# Side-chain swaps in an antibody Fv against ANASTE_01665

The target is the nucleoid-associated protein ANASTE_01665 from Anaerofustis stercorihominis. The site is largely helical and rich in charged residues, with an adjoining loop and strand.

Target sequence: MAKGRMNGMGGGNMQGMMKQMQKMQADMERMQKELEETNYEATSGGGAVKAVVSGEKLVQSIEVDPDMLKEEDAEIICDMIAAAVNEALNKASSDANSKMGSLTGGLGGLNIPGL

Starting Fv: VH: QVQLQQSDAELVKPGASVKISCKASGYTFTNFNMHWAKQKPEQGLEWIGYIVPSSGSTKYNEKFKGKATLTADKSSSTAYMQLNSLTSEDSAVYFCKRRFIDHWGQGTTLTVSS VL: DIQMTQSPASLSVSVGETVTITCRASENIDDELAWYQQKQGKSPQLLVYAADILDDGVPSRFSGSGSGTQYSLKINSLQSEDFGSYYCQHDLSPPLTFGGGTRLEIK

Folding the sequences together gives this model.
């Protein structure tokens, strides 16, 4: 979070546009930080596997029902783990896309390409 | 326009539970986290936590774990906070709040009295 | 947890004066600081976020400044509608703690 946020340059409309862009950048940075600290979870195998990932897309935990470990092939267990992790990651991506989309589309009608 | 309409003031007895609601309108409910805060006259504001309405994920101030439970109902665009095992220390005004185009509910006064 | 120490706790001033309220964080909060105004019986209203960005509609007599662990809210040429309570809050990482508040009263 650098203090190098852009300032207005002069001229009334140019200063107003630079101020709005500074606010947009600050809001996007704050939103990104909030998203990164959020955890998302999903299950597979009827709840036998639970995965938790962060908005940074890092796996935080994987829990497997001990009875499942005794009764199922390793390949089946690994498939359930992959399914749970991928579903949790999909939730993280969907949340990020929706929130960033709302922020950029809703801030005074200003759209910034590539965001 | 964004509105956060909270449920009415509550007068309850110690040991009871209460569920405060916060109905959102004027924006897409699932696109923003809902935060909650507690305010006592002499002690100012305390942040309780937030809920991610799209997924049900929550983050709590450790001080309020076990005291507060945050939920959300996407179909009614309503966030809820349940407070359990009430004591006089829970008497306060409780606010819901949205960040990013900041907006606060009007507050819900909770009085816990024997 | 990051603790926010706000001063003064209360202040008596006259219309037209300049007021400065300070907020100290127990650790670097990297300009992730907001200021709120709360009038009697009302919800808090955002004034400043990211330490120095005024929210839309906030009069230019308000300004925020600071960095690292020390931050200030300044009100130039105080108006009658500015009386009330003021709170800082960091928003670096949960828990998002508030300062203890400053009650601004008319002298």

All structures are models, and all binding effects are predicted from them rather than measured. Numbering is sequential along each chain. Binder residues are marked HC (heavy chain) or LC (light chain), and unmarked residues belong to the target. Each design is made from, and compared with, the best so far, called the parent sequence.

## CDR-H3 and the neighbouring light chain

HC p.Ile101Leu / LC p.Leu92Tyr is predicted to be neutral, and the parent sequence stays. In CDR-H3, HC Ile101 has no stable contact, and leucine only grazes Asp27. In CDR-L3, a glancing contact with Lys33 becomes a hydrogen bond from the LC Tyr92 backbone. Losses elsewhere, at Met1, Met31 and Asp95, may offset this.

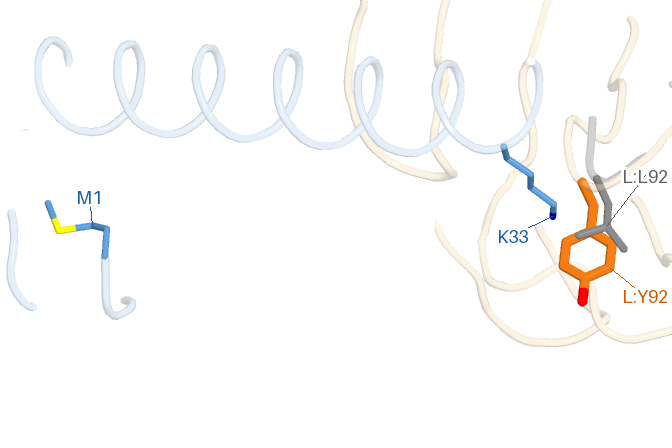
LC p.Leu92Tyr with target Met1 and Lys33; in close-ups, old side chains are gray, new ones orange and target residues blue. Throughout, dashed lines are the polar contacts of just the one model drawn; the discussion ignores those that don't recur across predictions.

LC p.Asp91Glu is predicted to be beneficial and becomes the parent sequence. Both acids form a salt bridge from CDR-L3 to Arg30, while CDR-L1 loses packing against Met1 and Lys3. Glutamate's extra methylene may let it reach the arginine more comfortably, although the contacts alone do not explain the gain.

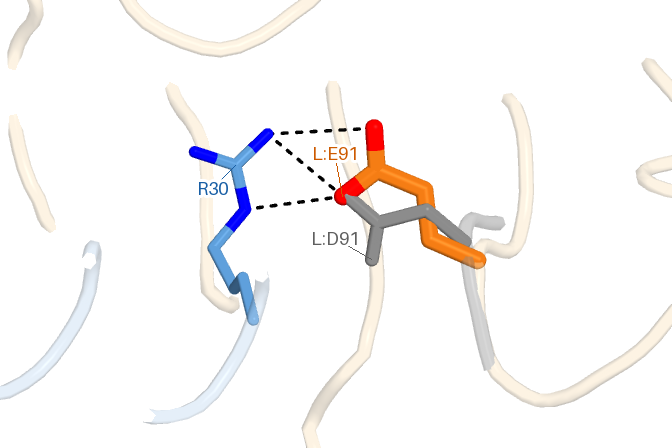
LC p.Asp91Glu with target Arg30.

For HC p.Asp102Glu / LC p.Tyr49Leu, the predicted effect is positive, and both swaps are carried forward. HC Asp102 in CDR-H3 has no lasting partner, whereas the longer glutamate forms a salt bridge with Arg30. In the framework, LC Tyr49 rests against Arg30, and leucine covers Lys23 and Ala26 as well. The aliphatic stems of lysine and arginine plausibly suit a hydrophobic neighbour, but either swap could account for the gain.

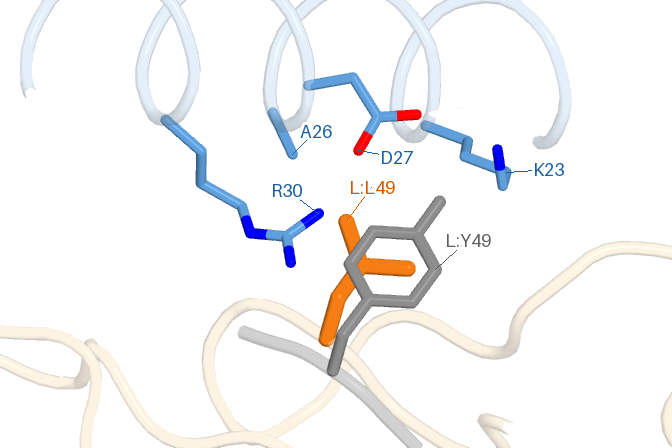
LC p.Tyr49Leu with target Lys23, Ala26, Asp27 and Arg30.

HC p.Phe100Pro / p.Ile101Leu is predicted to be beneficial, giving the next parent sequence. HC Phe100 lies across Arg30, Met31 and Glu34, while the smaller proline sits against Asp27 and Met31. HC Leu101 retains isoleucine's contact with Leu103. Elsewhere, HC Val52 gains packing against Thr38, and HC Asn31 moves its hydrogen bond from Ser102 to Ser98. Proline may stiffen CDR-H3 and let the other loops resettle, though its share is not isolated.

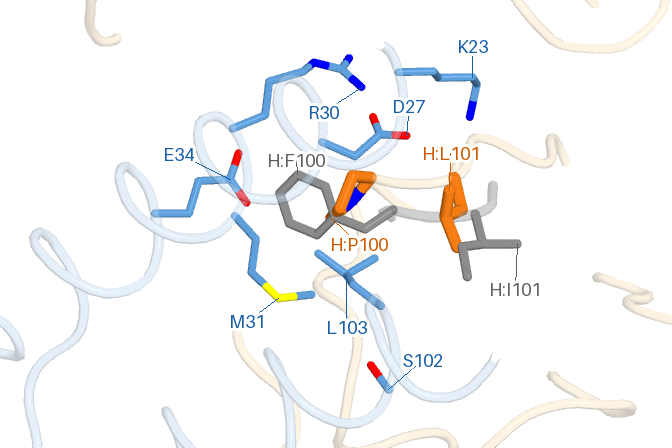
HC p.Phe100Pro / p.Ile101Leu with target Lys23, Asp27, Arg30, Met31, Glu34, Ser102 and Leu103.

## The flanking loops

The predicted effect of HC p.Lys59Glu / LC p.Asp56Phe is strongly negative, and the pair is discarded. In the parent sequence, HC Lys59 in CDR-H2 lies against Glu37, and LC Asp56 in CDR-L2 against Lys23. Both swaps remove a charge complementary to that neighbour, and the first could introduce repulsion. The variant cannot be placed reliably on the target, so this explanation is tentative.

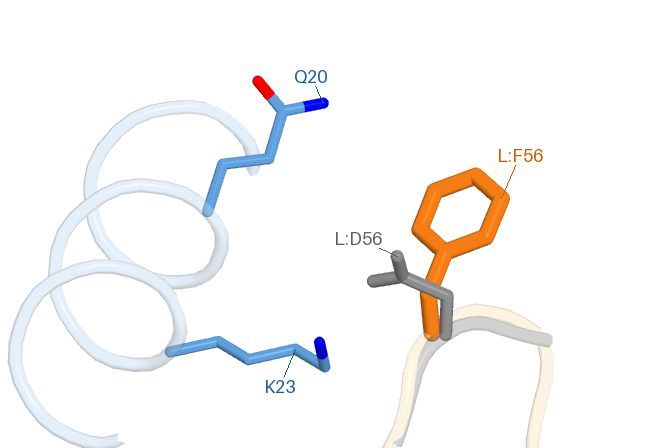
LC p.Asp56Phe with target Gln20 and Lys23, the variant being superposed on the parent's pose.

HC p.Asn33Gln / LC p.Leu92Val is predicted to be highly deleterious and is dropped. HC Asn33 in CDR-H1 hydrogen-bonds to Glu34 and Lys99, but glutamine contacts and bonds to Ser102 instead. LC Val92 loses the backbone bond that leucine now makes to Lys33, and merely brushes Arg30. The longer amide may fit poorly, but the Fv adopts a different pose, which obscures the cause.

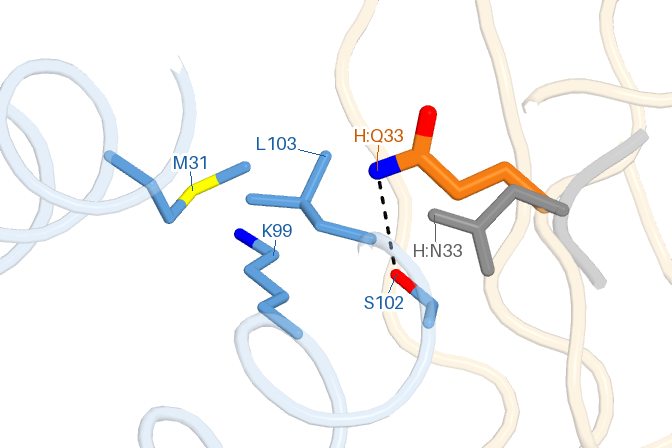
HC p.Asn33Gln with target Met31, Lys99, Ser102 and Leu103, the parent being superposed on the new pose.

## Around Arg30, Met31 and Glu34

With HC p.Glu102Trp / LC p.Leu49Gln, the predicted effect is sharply negative, and neither swap is kept. Tryptophan lies against Arg30 but cannot replace the salt bridge from HC Glu102. LC Gln49 trades leucine's packing against Lys23, Ala26 and Arg30 for a hydrogen bond to Asp27. These losses appear to outweigh the removal of an acid from beside Asp27.

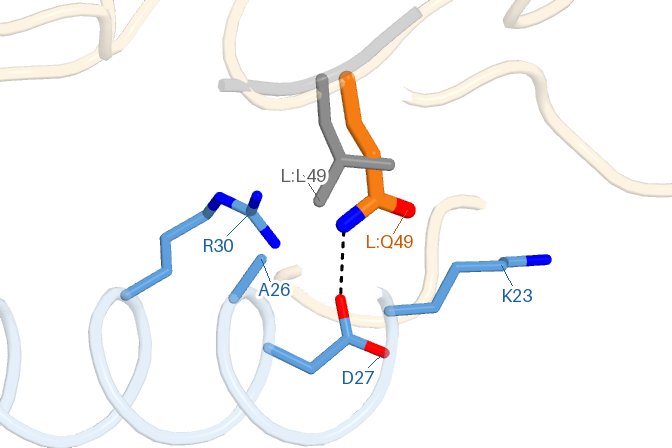
LC p.Leu49Gln with target Lys23, Ala26, Asp27 and Arg30.

HC p.Arg99Lys / LC p.Leu92Phe is predicted to be neutral, leaving the parent sequence unchanged. Lysine keeps the CDR-H3 salt bridge to Glu34 and remains near the like-charged Arg30, while its packing shifts from Arg30 to Glu34. LC Phe92 preserves the bond to Lys33, which comes from the backbone and so needs no particular side-chain group.

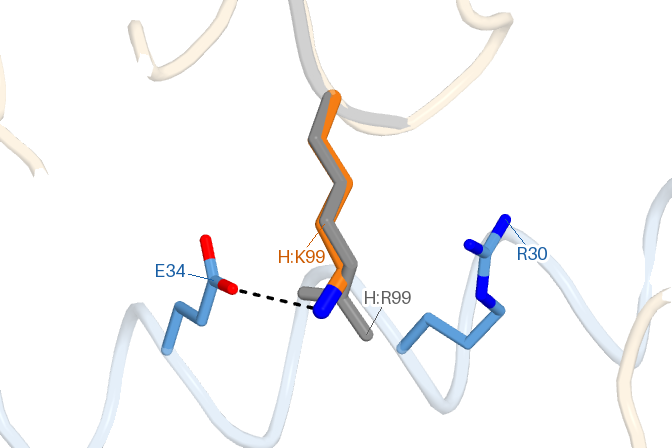
HC p.Arg99Lys with target Arg30 and Glu34.

A large negative effect is predicted for HC p.Phe32Met / p.Pro100Ser, which is set aside. HC Phe32 in CDR-H1 spans Met31, Ser102 and Leu103, whereas methionine reaches only Met31. HC Ser100 still touches Met31 and hydrogen-bonds to its backbone, but loses proline's contact with Asp27. CDR-H2 also loses hydrogen bonds to Asn39 and Lys99. Replacing rings with more flexible residues may loosen the fit across both helices.

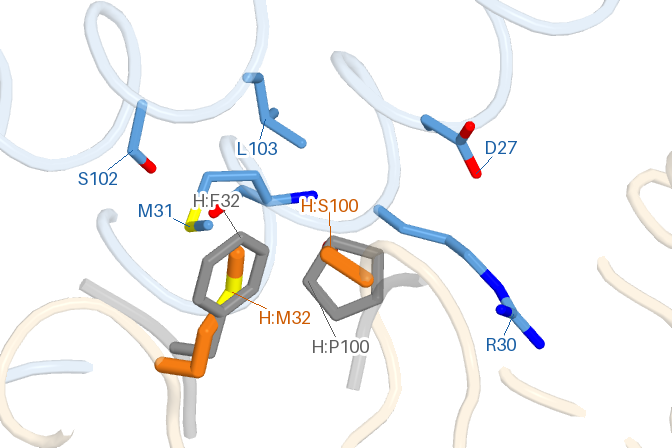
HC p.Phe32Met / p.Pro100Ser with target Asp27, Arg30, Met31, Ser102 and Leu103.

HC p.Pro100Phe / LC p.Glu91Asp, which restores two starting residues, is predicted to be strongly deleterious and is not retained. Phenylalanine adds Arg30 and Glu34 to proline's partners, and LC Asp91 still forms the Arg30 salt bridge. However, HC Asn31 loses its Ser98 hydrogen bond and Lys99 packing, and HC Lys59 leaves Glu37. Broader local contact may therefore come at the expense of the fit elsewhere.

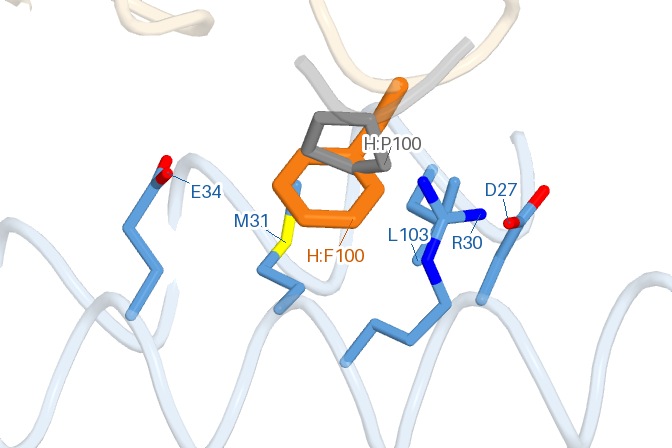
HC p.Pro100Phe with target Asp27, Arg30, Met31, Glu34 and Leu103.

## From the edges to the centre of the site

For HC p.Asn31Tyr / LC p.Leu49Asn, the predicted effect is markedly negative, so the parent sequence stands. In CDR-H1, tyrosine still lies against Ser98 and Ser102, but lacks asparagine's hydrogen bond to Ser98 and its contact with Lys99. The polar LC Asn49 only skims Ala26 and Asp27, giving up leucine's packing. Either loss could be responsible.

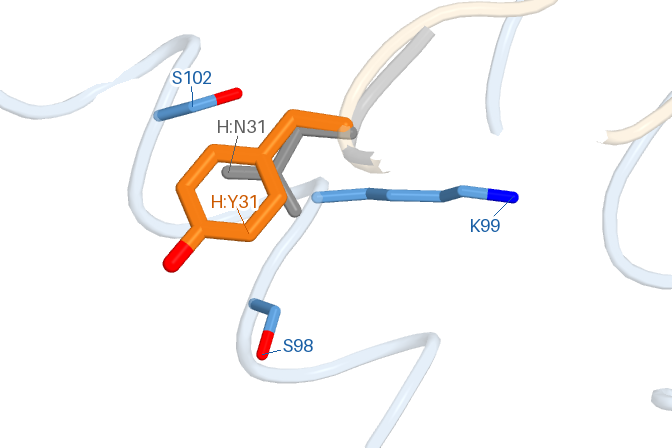
HC p.Asn31Tyr with target Ser98, Lys99 and Ser102.

HC p.Ser57Thr is predicted to be neutral and is not adopted. Both small hydroxyl residues in CDR-H2 sit against Thr38 and hydrogen-bond to the Asn39 backbone. The added methyl seems to be accommodated, although HC Asn33 loses its bond to Lys99.

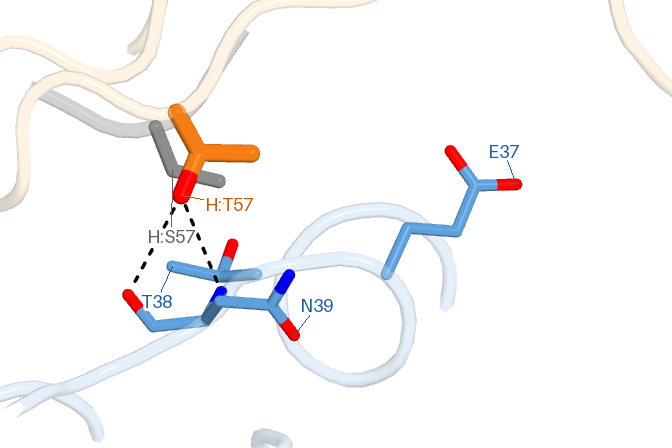
HC p.Ser57Thr with target Glu37, Thr38 and Asn39.

On its own, HC p.Arg99Lys has a negligible predicted effect, and arginine stays. The Glu34 salt bridge and the nearby charge of Arg30 both persist, with packing again moving to Glu34. This suggests that either basic side chain can serve here.

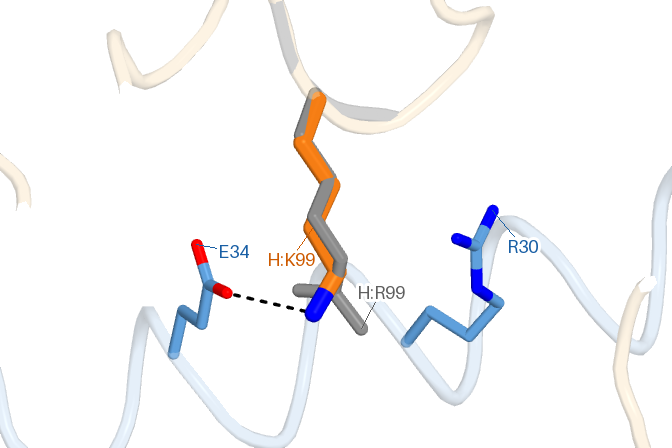
HC p.Arg99Lys with target Arg30 and Glu34.

HC p.Ser57Arg / p.Glu102Ser is predicted to be severely deleterious and is discarded. HC Arg57 gives up serine's close fit to Thr38 and its bond to the Asn39 backbone for fleeting contacts with Glu34, Glu37 and Thr38. HC Ser102 loses the Arg30 salt bridge and finds no stable partner. Arginine may be too bulky despite the nearby acids, but the two effects cannot be separated.

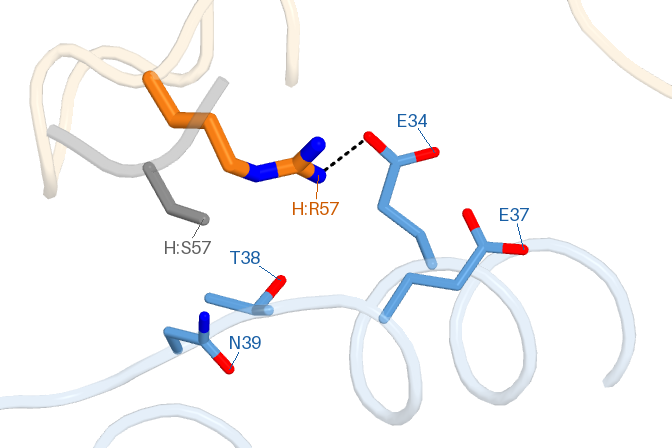
HC p.Ser57Arg with target Glu34, Glu37, Thr38 and Asn39.

The predicted effect of LC p.Leu49Glu is neutral, and leucine remains. Glutamate forms salt bridges with Lys23 and Arg30 and still lies against Arg30, but loses packing with Lys23 and Ala26 and approaches the like-charged Asp27. These gains and costs plausibly cancel, so hydrophobicity does not appear essential here.

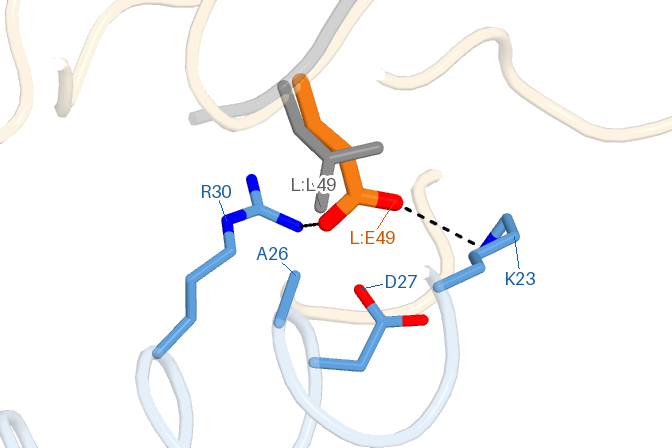
LC p.Leu49Glu with target Lys23, Ala26, Asp27 and Arg30.

## The resulting interface

The best design carries HC p.Phe100Pro / p.Ile101Leu / p.Asp102Glu and LC p.Tyr49Leu / p.Asp91Glu. Its interface is modelled with confidence, and it is predicted to be far better than the starting Fv.

Final Fv: VH: QVQLQQSDAELVKPGASVKISCKASGYTFTNFNMHWAKQKPEQGLEWIGYIVPSSGSTKYNEKFKGKATLTADKSSSTAYMQLNSLTSEDSAVYFCKRRPLEHWGQGTTLTVSS VL: DIQMTQSPASLSVSVGETVTITCRASENIDDELAWYQQKQGKSPQLLVLAADILDDGVPSRFSGSGSGTQYSLKINSLQSEDFGSYYCQHELSPPLTFGGGTRLEIK

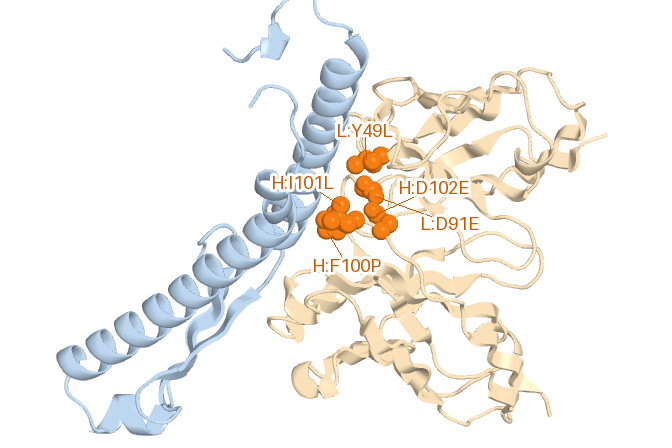
The final complex, with the target pale blue, the binder pale orange and side chains that differ from the start as orange spheres.

The predictions favor acids that reach Arg30: glutamate at LC 91, the only gain traced to a single swap, and probably at HC 102. Glu34 is met by arginine or lysine at HC 99, with hydrogen bonds from HC Asn33 and HC His35. Nonpolar contact with Met31 and Leu103 comes from HC Phe32, HC Pro100 and HC Leu101. Leucine or glutamate suits LC 49, between Lys23 and Arg30. At the edges, the models favor serine or threonine at HC 57 for the Asn39 backbone and asparagine at HC 31 for Ser98, while LC 92 tolerates leucine or an aromatic residue.

Evidence on what to avoid comes from paired swaps and is less specific. The predictions disfavor removing the HC 102 acid, enlarging HC 31 or HC 33, placing arginine at HC 57 or an amide at LC 49, replacing HC Phe32 or HC Pro100, and giving up the complementary charges beside Glu37 and Lys23.